Interviewer: The starting design is a 77-residue minibinder, and its target is a co-chaperone protein HscB homolog from unclassified Gammaproteobacteria.

The target sequence is MDILKKNYFDLFGIEEGIDINISSLDKKYNHLQQQFHPDKYANSSSHEKRLALQISSYVNDAYITLGDLVKRIEYILKINNFNKDESETIKDSDFLLEQIQYNEFVDNLQSKDQEEIRSYKNDISKKIHSAVEITKQSYKDNDFANLWNHLSKLRFYIKHVNELTNLENN

The binder starts as GREELRRAKEEALAEFRALVERMRAAAGGRENPDVEFAADYFDEFRRVDFEGQPPELQRALIRFIRRLTRIYARRMQ

This is the structural model for those sequences.
């Protein structure tokens, strides 16, 4: 009951933030699952089984969310009551141009042009690093509108790196 | 002209919106990364100051919207 009222950071005893220690998260997750896994309640009452299932599911959802950078930031925005409807206006023509250029790059490349794919991946990886640093600063400054904007960019950059990785492997 | 570009943008955007709706229906309420990205693209395209951009960028944007429509339509097959 008390566990289900904790936010995900409190659940794992981890300070709220964009940077977290993944090894610490893994340890806390394993501890909670050892304690509440449904296998430990096989001979328990129906109520205890339902509660154990509910807690185990909540722990799993929290682990998946905090273990993924993008989902972690989305969750931070949620628990800080950010309303994205007030900040959804795109004013960044440089980012839009980047998206157009990326799609033209992918559409024009043959699978065997590995060096250009690798170089472009490196360029996007630098933008990912920069966007992550901006999200950390935005969070520190309580600038959640800017956090949302750079989270949005981060999602596209990560998608593009994954797409380029697939092109390298084919 | 300007009226031709505005009309072309509206047509391309309407076609992309219709595709996103079909993608949502095919996903049946399940989370689908392609649906999420396509919806995010649509939100960005509808909010951009299209007419404030140079004509070359307006044409590039229209080509981009149409290309995304083709890409996601093929992925649904």
């Amino acid at each position: 009951m008390d566990i289900l009222k904790k936010n995900y950071f409190d659940l794992f005893g981890i300070e709220e933030g964009i940077d977290i220690n993944i090894s610490s998260l893994d340890k806390k997750y394993n501890h909670l699952q050892q304690q509440f896994h449904p296998d430990k309640y096989a001979n328990s009452s129906s109520h205890e089984k339902r509660l154990a299932l509910q807690i185990s599911s909540y722990v799993n959802d929290a682990y998946i969310t905090l273990g993924d950078l993008v989902k972690r930031i989305e969750y931070i925005l949620k628990i800080n009551n950010f309303n994205k409807d007030e900040s959804e206006t795109i004013k960044d023509s440089d980012f839009l141009l980047e998206q157009i250029q990326y799609n033209e790059f992918v559409d024009n490349l043959q699978s065997k042009d590995q060096e250009e794919i690798r170089s472009y991946k490196n360029d996007i990886s630098k933008k990912i690093h920069s966007a992550v640093e901006i999200t950390k600063q935005s969070y520190k400054d309580n600038d959640f509108a800017n956090l949302w904007n750079h989270l949005s960019k981060l999602r596209f950059y990560i998608k593009h790196v994954n797409e380029l990785t697939n092109l390298e492997n084919n | 002209g300007r009226e031709e570009l505005r009309r072309a943008k509206e047509e391309a955007l309407a076609e992309f919106r219709a595709l996103v709706e079909r993608m949502r229906a095919a996903a049946g309420g399940r989370e689908n990364p392609d649906v999420e990205f396509a919806a995010d693209y649509f939100d960005e395209f509808r909010r951009v100051d299209f007419e404030g951009q140079p004509p070359e960028l307006q044409r590039a944007l229209i080509r981009f919207i149409r290309r995304l429509t083709r890409i996601y339509a093929r992925r649904m097959q």

How does it sit on the target?

Designer: Its placement is uncertain, so no starting contacts can be assigned. All structures and binding outcomes here are computed rather than measured.

Interviewer: In the model, do the binder mutations Phe37Asp in helix 2 and Arg67Met in helix 3 together tighten or loosen the complex?

Designer: Neither; predicted binding is about the same, so the start remains the working design. The mutant does take a defined position, with Met67 against target Asn103. Asp37 forms a salt bridge with target Lys159 but lies near the negative Glu163, so attraction and repulsion may cancel.

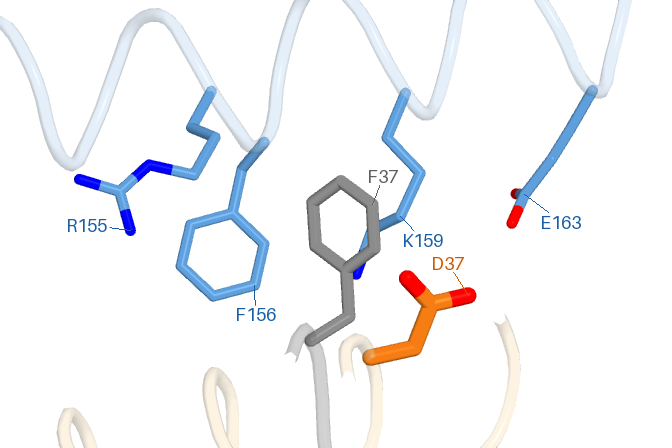
Phe37Asp, with the old side chain gray, the new one orange, and target Arg155, Phe156, Lys159 and Glu163 blue. Here and below, any dashes link polar atoms that lie close in one sampled model; only those that persist from model to model count as bonds in the text.

Interviewer: How does Leu57Val, in helix 3, alter recognition of the target?

Designer: Predicted recognition is essentially unchanged, and leucine stays. The shorter valine only grazes target Leu97, probably too little to anchor the binder.

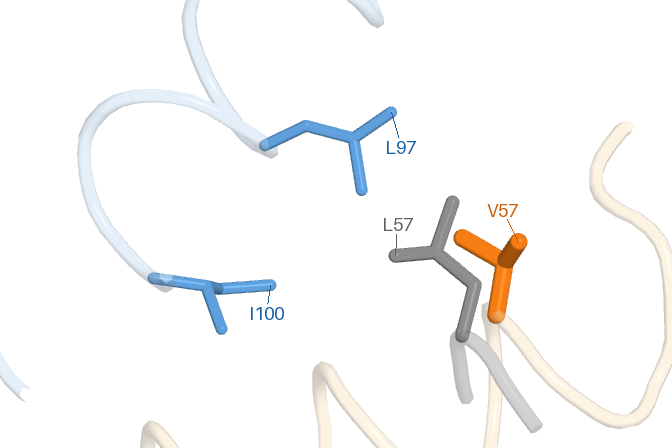
Leu57Val beside target Leu97 and Ile100.

Interviewer: Does Leu68Ser, in the same helix, reduce the computed affinity?

Designer: No, predicted affinity holds about level, and the mutation is set aside. A small polar side chain replaces a hydrophobic one, but neither version can be placed reliably enough to interpret.

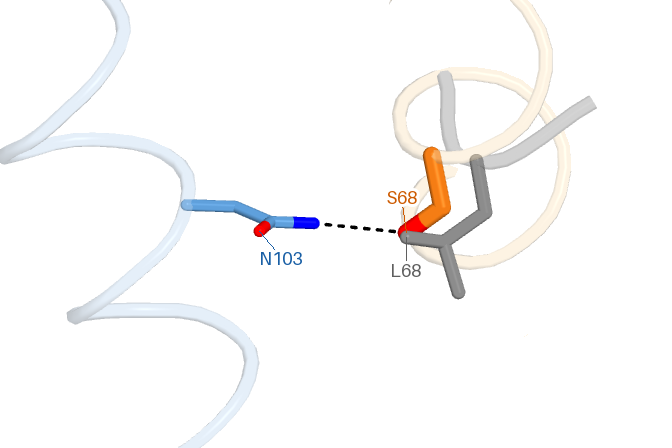
Leu68Ser with target Asn103.

Interviewer: Is the helix 2 mutant Tyr41Met expected to be a stronger binder?

Designer: No, it is predicted to be weaker, so tyrosine stays. Methionine lacks the ring and hydroxyl, but with both placements uncertain, contacts cannot explain the loss.

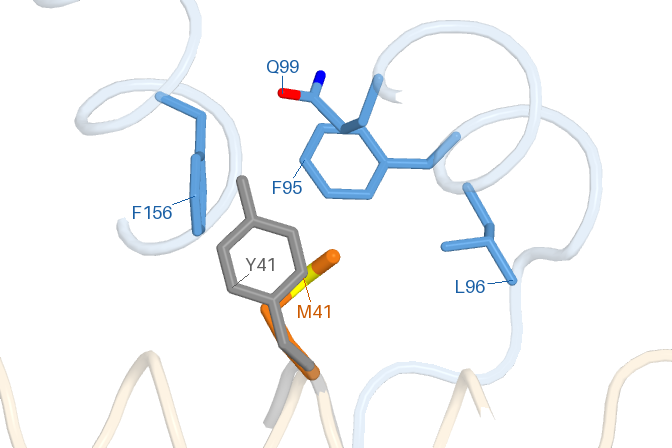
Tyr41Met, with the old binder laid onto the new pose, near target Phe95, Leu96, Gln99 and Phe156.

Interviewer: Would Glu44Tyr, a turn further along, be expected to bind less well than the working design?

Designer: No, better binding is predicted, and the mutation is kept. The binder now settles into place, with Tyr44 against target Ile90, Phe95, Leu96 and Phe156. This hydrophobic patch probably suits an aromatic ring better than a charged glutamate, which is costly to remove from water.

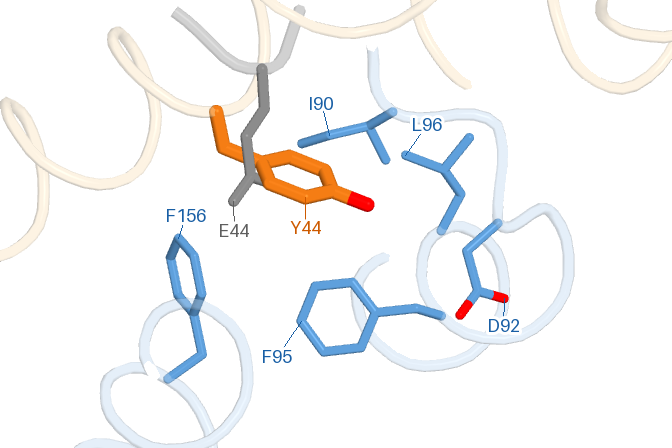
Glu44Tyr among target Ile90, Asp92, Phe95, Leu96 and Phe156.

Interviewer: Does Val48Phe, in the loop after helix 2, tighten or loosen the modelled complex?

Designer: It tightens the modelled complex greatly and joins the working design. Valine meets only target Leu96, whereas phenylalanine also reaches Ile90 and Ser93, plausibly burying more of the same patch. Binder Asp40 gains a salt bridge with target Arg155, and binder Leu57 meets target Leu96. Binder Tyr44 leaves target Phe156 but gains a hydrogen bond to the target backbone at Asp92.

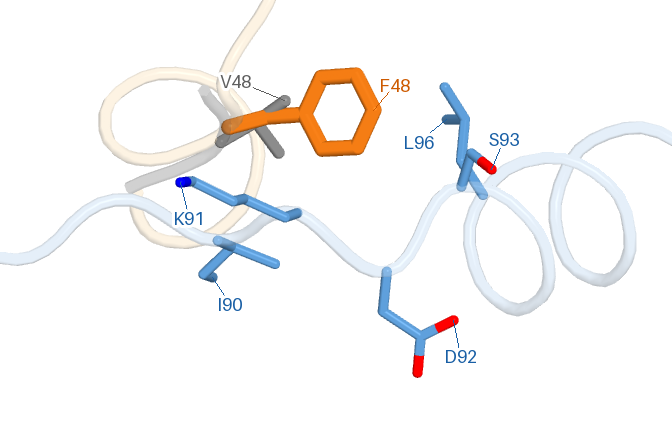
Val48Phe with target Ile90, Lys91, Asp92, Ser93 and Leu96.

Interviewer: Does Asp49Met, next in that loop, reduce the predicted affinity?

Designer: No, computed affinity is much the same, so aspartate stays. Both residues touch target Thr89 and form a backbone-to-backbone hydrogen bond with Ile90. Methionine also reaches target Lys91, to no evident benefit.

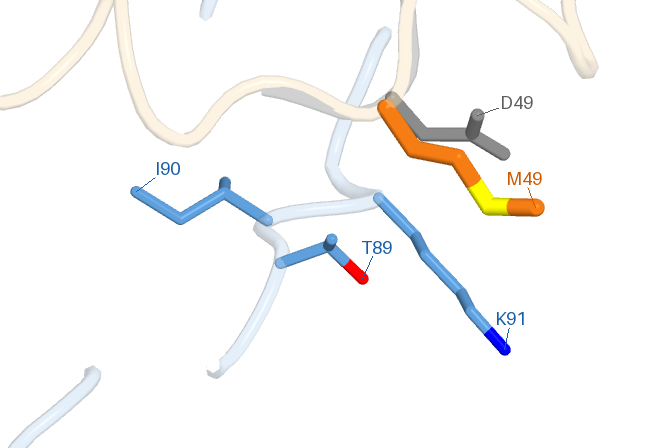
Asp49Met beside target Thr89, Ile90 and Lys91.

Interviewer: Is the Asp49Tyr mutant modelled as a stronger binder?

Designer: No, it is predicted to bind about as well and is not kept. Tyrosine trades target Thr89 for Lys91 while preserving the bond to Ile90. All three residues share that backbone bond, which may explain why the side chain matters little.

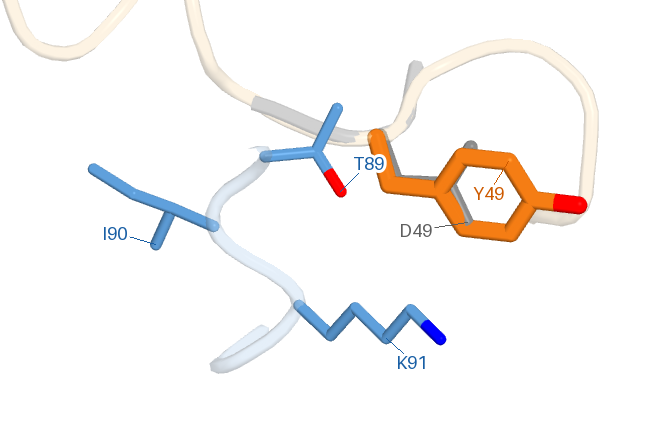
Asp49Tyr beside target Thr89, Ile90 and Lys91.

Interviewer: Is the mutant pairing Phe37Thr with Arg67Met predicted to bind less well than the working design?

Designer: No, better binding is expected, and both are carried forward. Phe37 rests against target Phe156, Lys159 and His160, while the smaller threonine only brushes the first two. Arg67's salt bridge with target Asp107 gives way to a methionine contact with target Glu104. Binder Arg74 now pairs with Asp107, binder Ile71 touches it too, and binder Leu68 meets target Asn103.

Helix 3 may therefore sit more snugly, but neither mutation can take the credit alone. The earlier pair containing Arg67Met has a different background, so it cannot separate them.

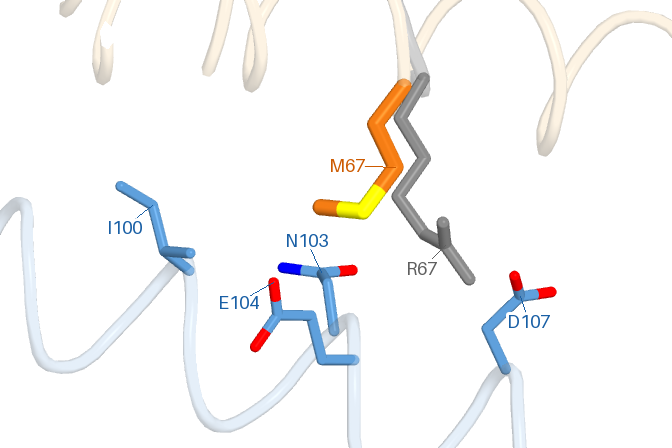
Arg67Met with target Ile100, Asn103, Glu104 and Asp107.

Interviewer: Does Ile71Tyr tighten or loosen the modelled complex?

Designer: It loosens the predicted complex, so isoleucine stays. Tyrosine exchanges contact with target Asp107 for a hydrogen bond to Glu163. Binder Met67 and Leu68 lose their partners, and binder Tyr44 loses a hydrogen bond to the target backbone at Leu96. The bulkier ring may push helix 3 out of position.

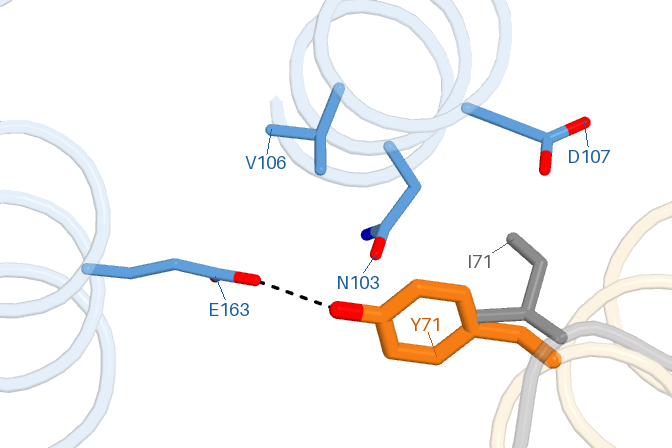
Ile71Tyr near target Asn103, Val106, Asp107 and Glu163.

Interviewer: How do Asp40Glu and Tyr44Gln, both in helix 2, together alter recognition?

Designer: Predicted recognition worsens, and neither is kept. Glu40 retains the contact with target Phe156 and the salt bridge with Lys159, but loses the bridge with Arg155. Gln44 touches target Phe156, giving up Ile90, Phe95, Leu96 and tyrosine's hydrogen bonds to the backbone. Binder Phe64 also loses target Leu96. Uncovering the hydrophobic patch is a plausible cause, though either mutation could contribute.

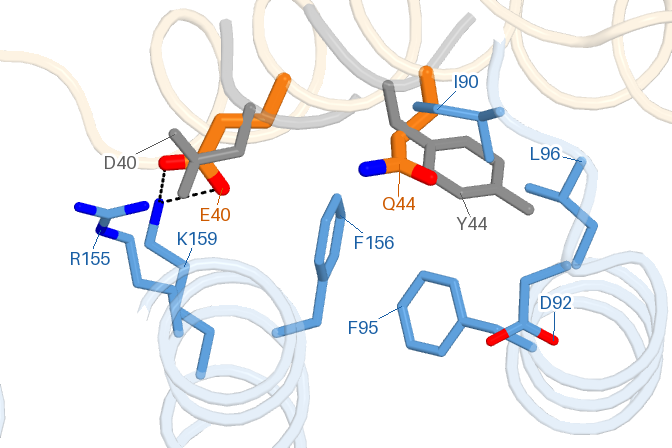
Tyr44Gln and Asp40Glu with target Ile90, Phe95, Leu96, Arg155, Phe156 and Lys159.

Interviewer: Does Tyr44Phe reduce the predicted affinity?

Designer: No, modelled affinity hardly moves, and tyrosine remains. Removing the hydroxyl costs the hydrogen bonds to the target backbone at Asp92 and Leu96, but the ring still covers Ile90, Phe95 and Leu96. That suggests the ring does most of the work.

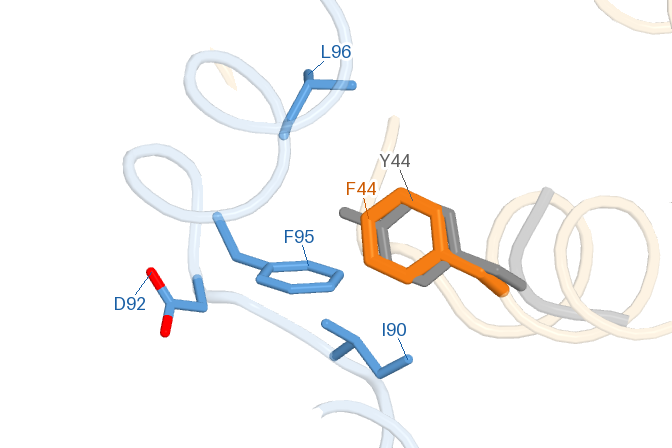
Tyr44Phe among target Ile90, Asp92, Phe95 and Leu96.

Interviewer: Is the mutant combining Thr37Tyr and Tyr41Thr expected to be a stronger binder?

Designer: No, it is predicted to be far weaker and is dropped. Tyr41 hydrogen-bonds to target Gln99 and Asn103 and lies against Gln99 and Phe156; threonine there merely skims Phe156. Tyr37 takes over those hydrogen bonds, adds one to target His160 and touches Phe156 and Lys159. Yet binder Tyr44 shifts off target Leu96 toward Ser152 and Phe156. Relocating the ring may disturb how helix 2 sits, although the two mutations' effects cannot be separated.

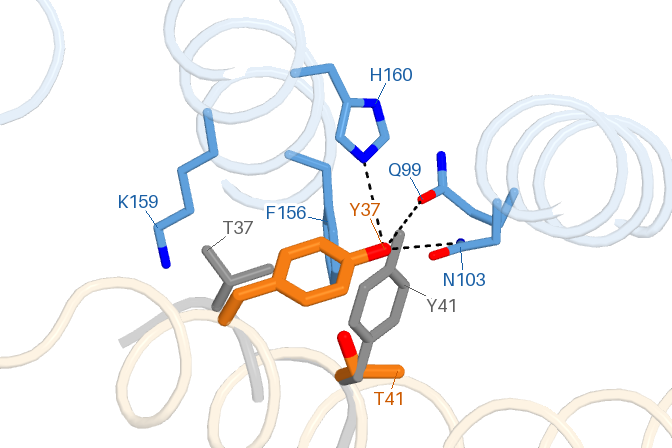
Thr37Tyr and Tyr41Thr with target Gln99, Asn103, Phe156, Lys159 and His160.

Interviewer: Would the helix 3 mutant Leu61Thr be expected to bind less well than the working design?

Designer: No, comparable binding is predicted, and leucine stays. Leucine leans on target Leu96, which threonine scarcely reaches. Binder Tyr44 loses its hydrogen bond to that residue, and binder Leu68 leaves target Asn103, so these contacts appear dispensable here.

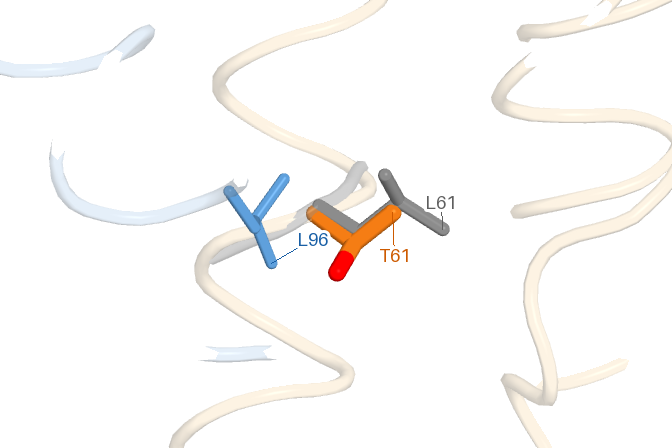
Leu61Thr beside target Leu96.

Interviewer: Does Phe64Asn, in the same helix, tighten or loosen the predicted complex?

Designer: It loosens the modelled complex greatly, so phenylalanine stays. The ring spans target Leu96, Gln99, Ile100 and Asn103. Asparagine keeps Ile100 and hydrogen-bonds to Asn103, but loses the others. Despite new contacts elsewhere, a small polar group apparently cannot replace that broad nonpolar surface.

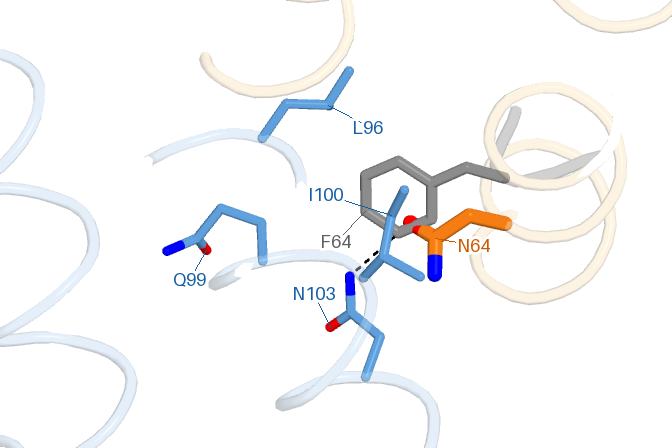
Phe64Asn with target Leu96, Gln99, Ile100 and Asn103.

Interviewer: Which design comes out best overall?

Designer: The one carrying Phe37Thr, Glu44Tyr, Val48Phe and Arg67Met. It is predicted to bind far better than the start, with a confidently modelled interface.

Its sequence is GREELRRAKEEALAEFRALVERMRAAAGGRENPDVETAADYFDYFRRFDFEGQPPELQRALIRFIRMLTRIYARRMQ

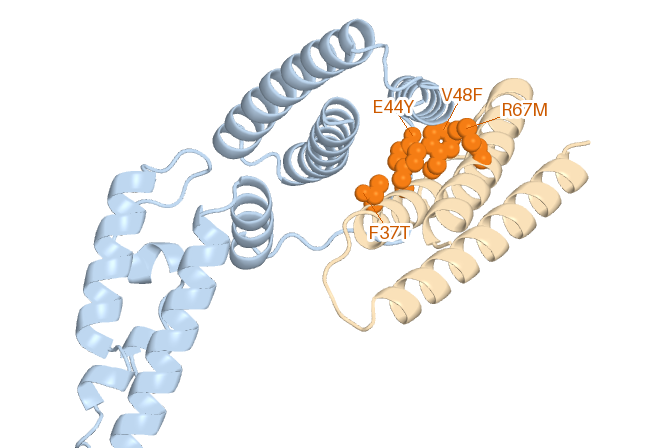
The whole final complex, with the target pale blue, the binder pale orange, and side chains that differ from the start as orange spheres.

Interviewer: What does this target want from a binder?

Designer: The predictions favor aromatic rings at binder positions 44, 48 and 64, covering the target's hydrophobic surface around Ile90, Phe95, Leu96 and Ile100. Either tyrosine or phenylalanine serves at 44. They also favor tyrosine at 41, bonding to target Gln99 and Asn103, and binder Thr37 and Met67 as a pair.

Complementary charges surround this core, though their individual worth is untested: binder Asp40 meets target Arg155 and Lys159, while binder Arg74 and Arg75 meet target Asp107 and Glu163, respectively. Binder position 49 bonds through its backbone and accepts varied side chains, and 61 tolerates threonine.

The predictions argue against tyrosine at 71 and against designs that give up the rings at 41, 44 or 64, even when new hydrogen bonds come in exchange.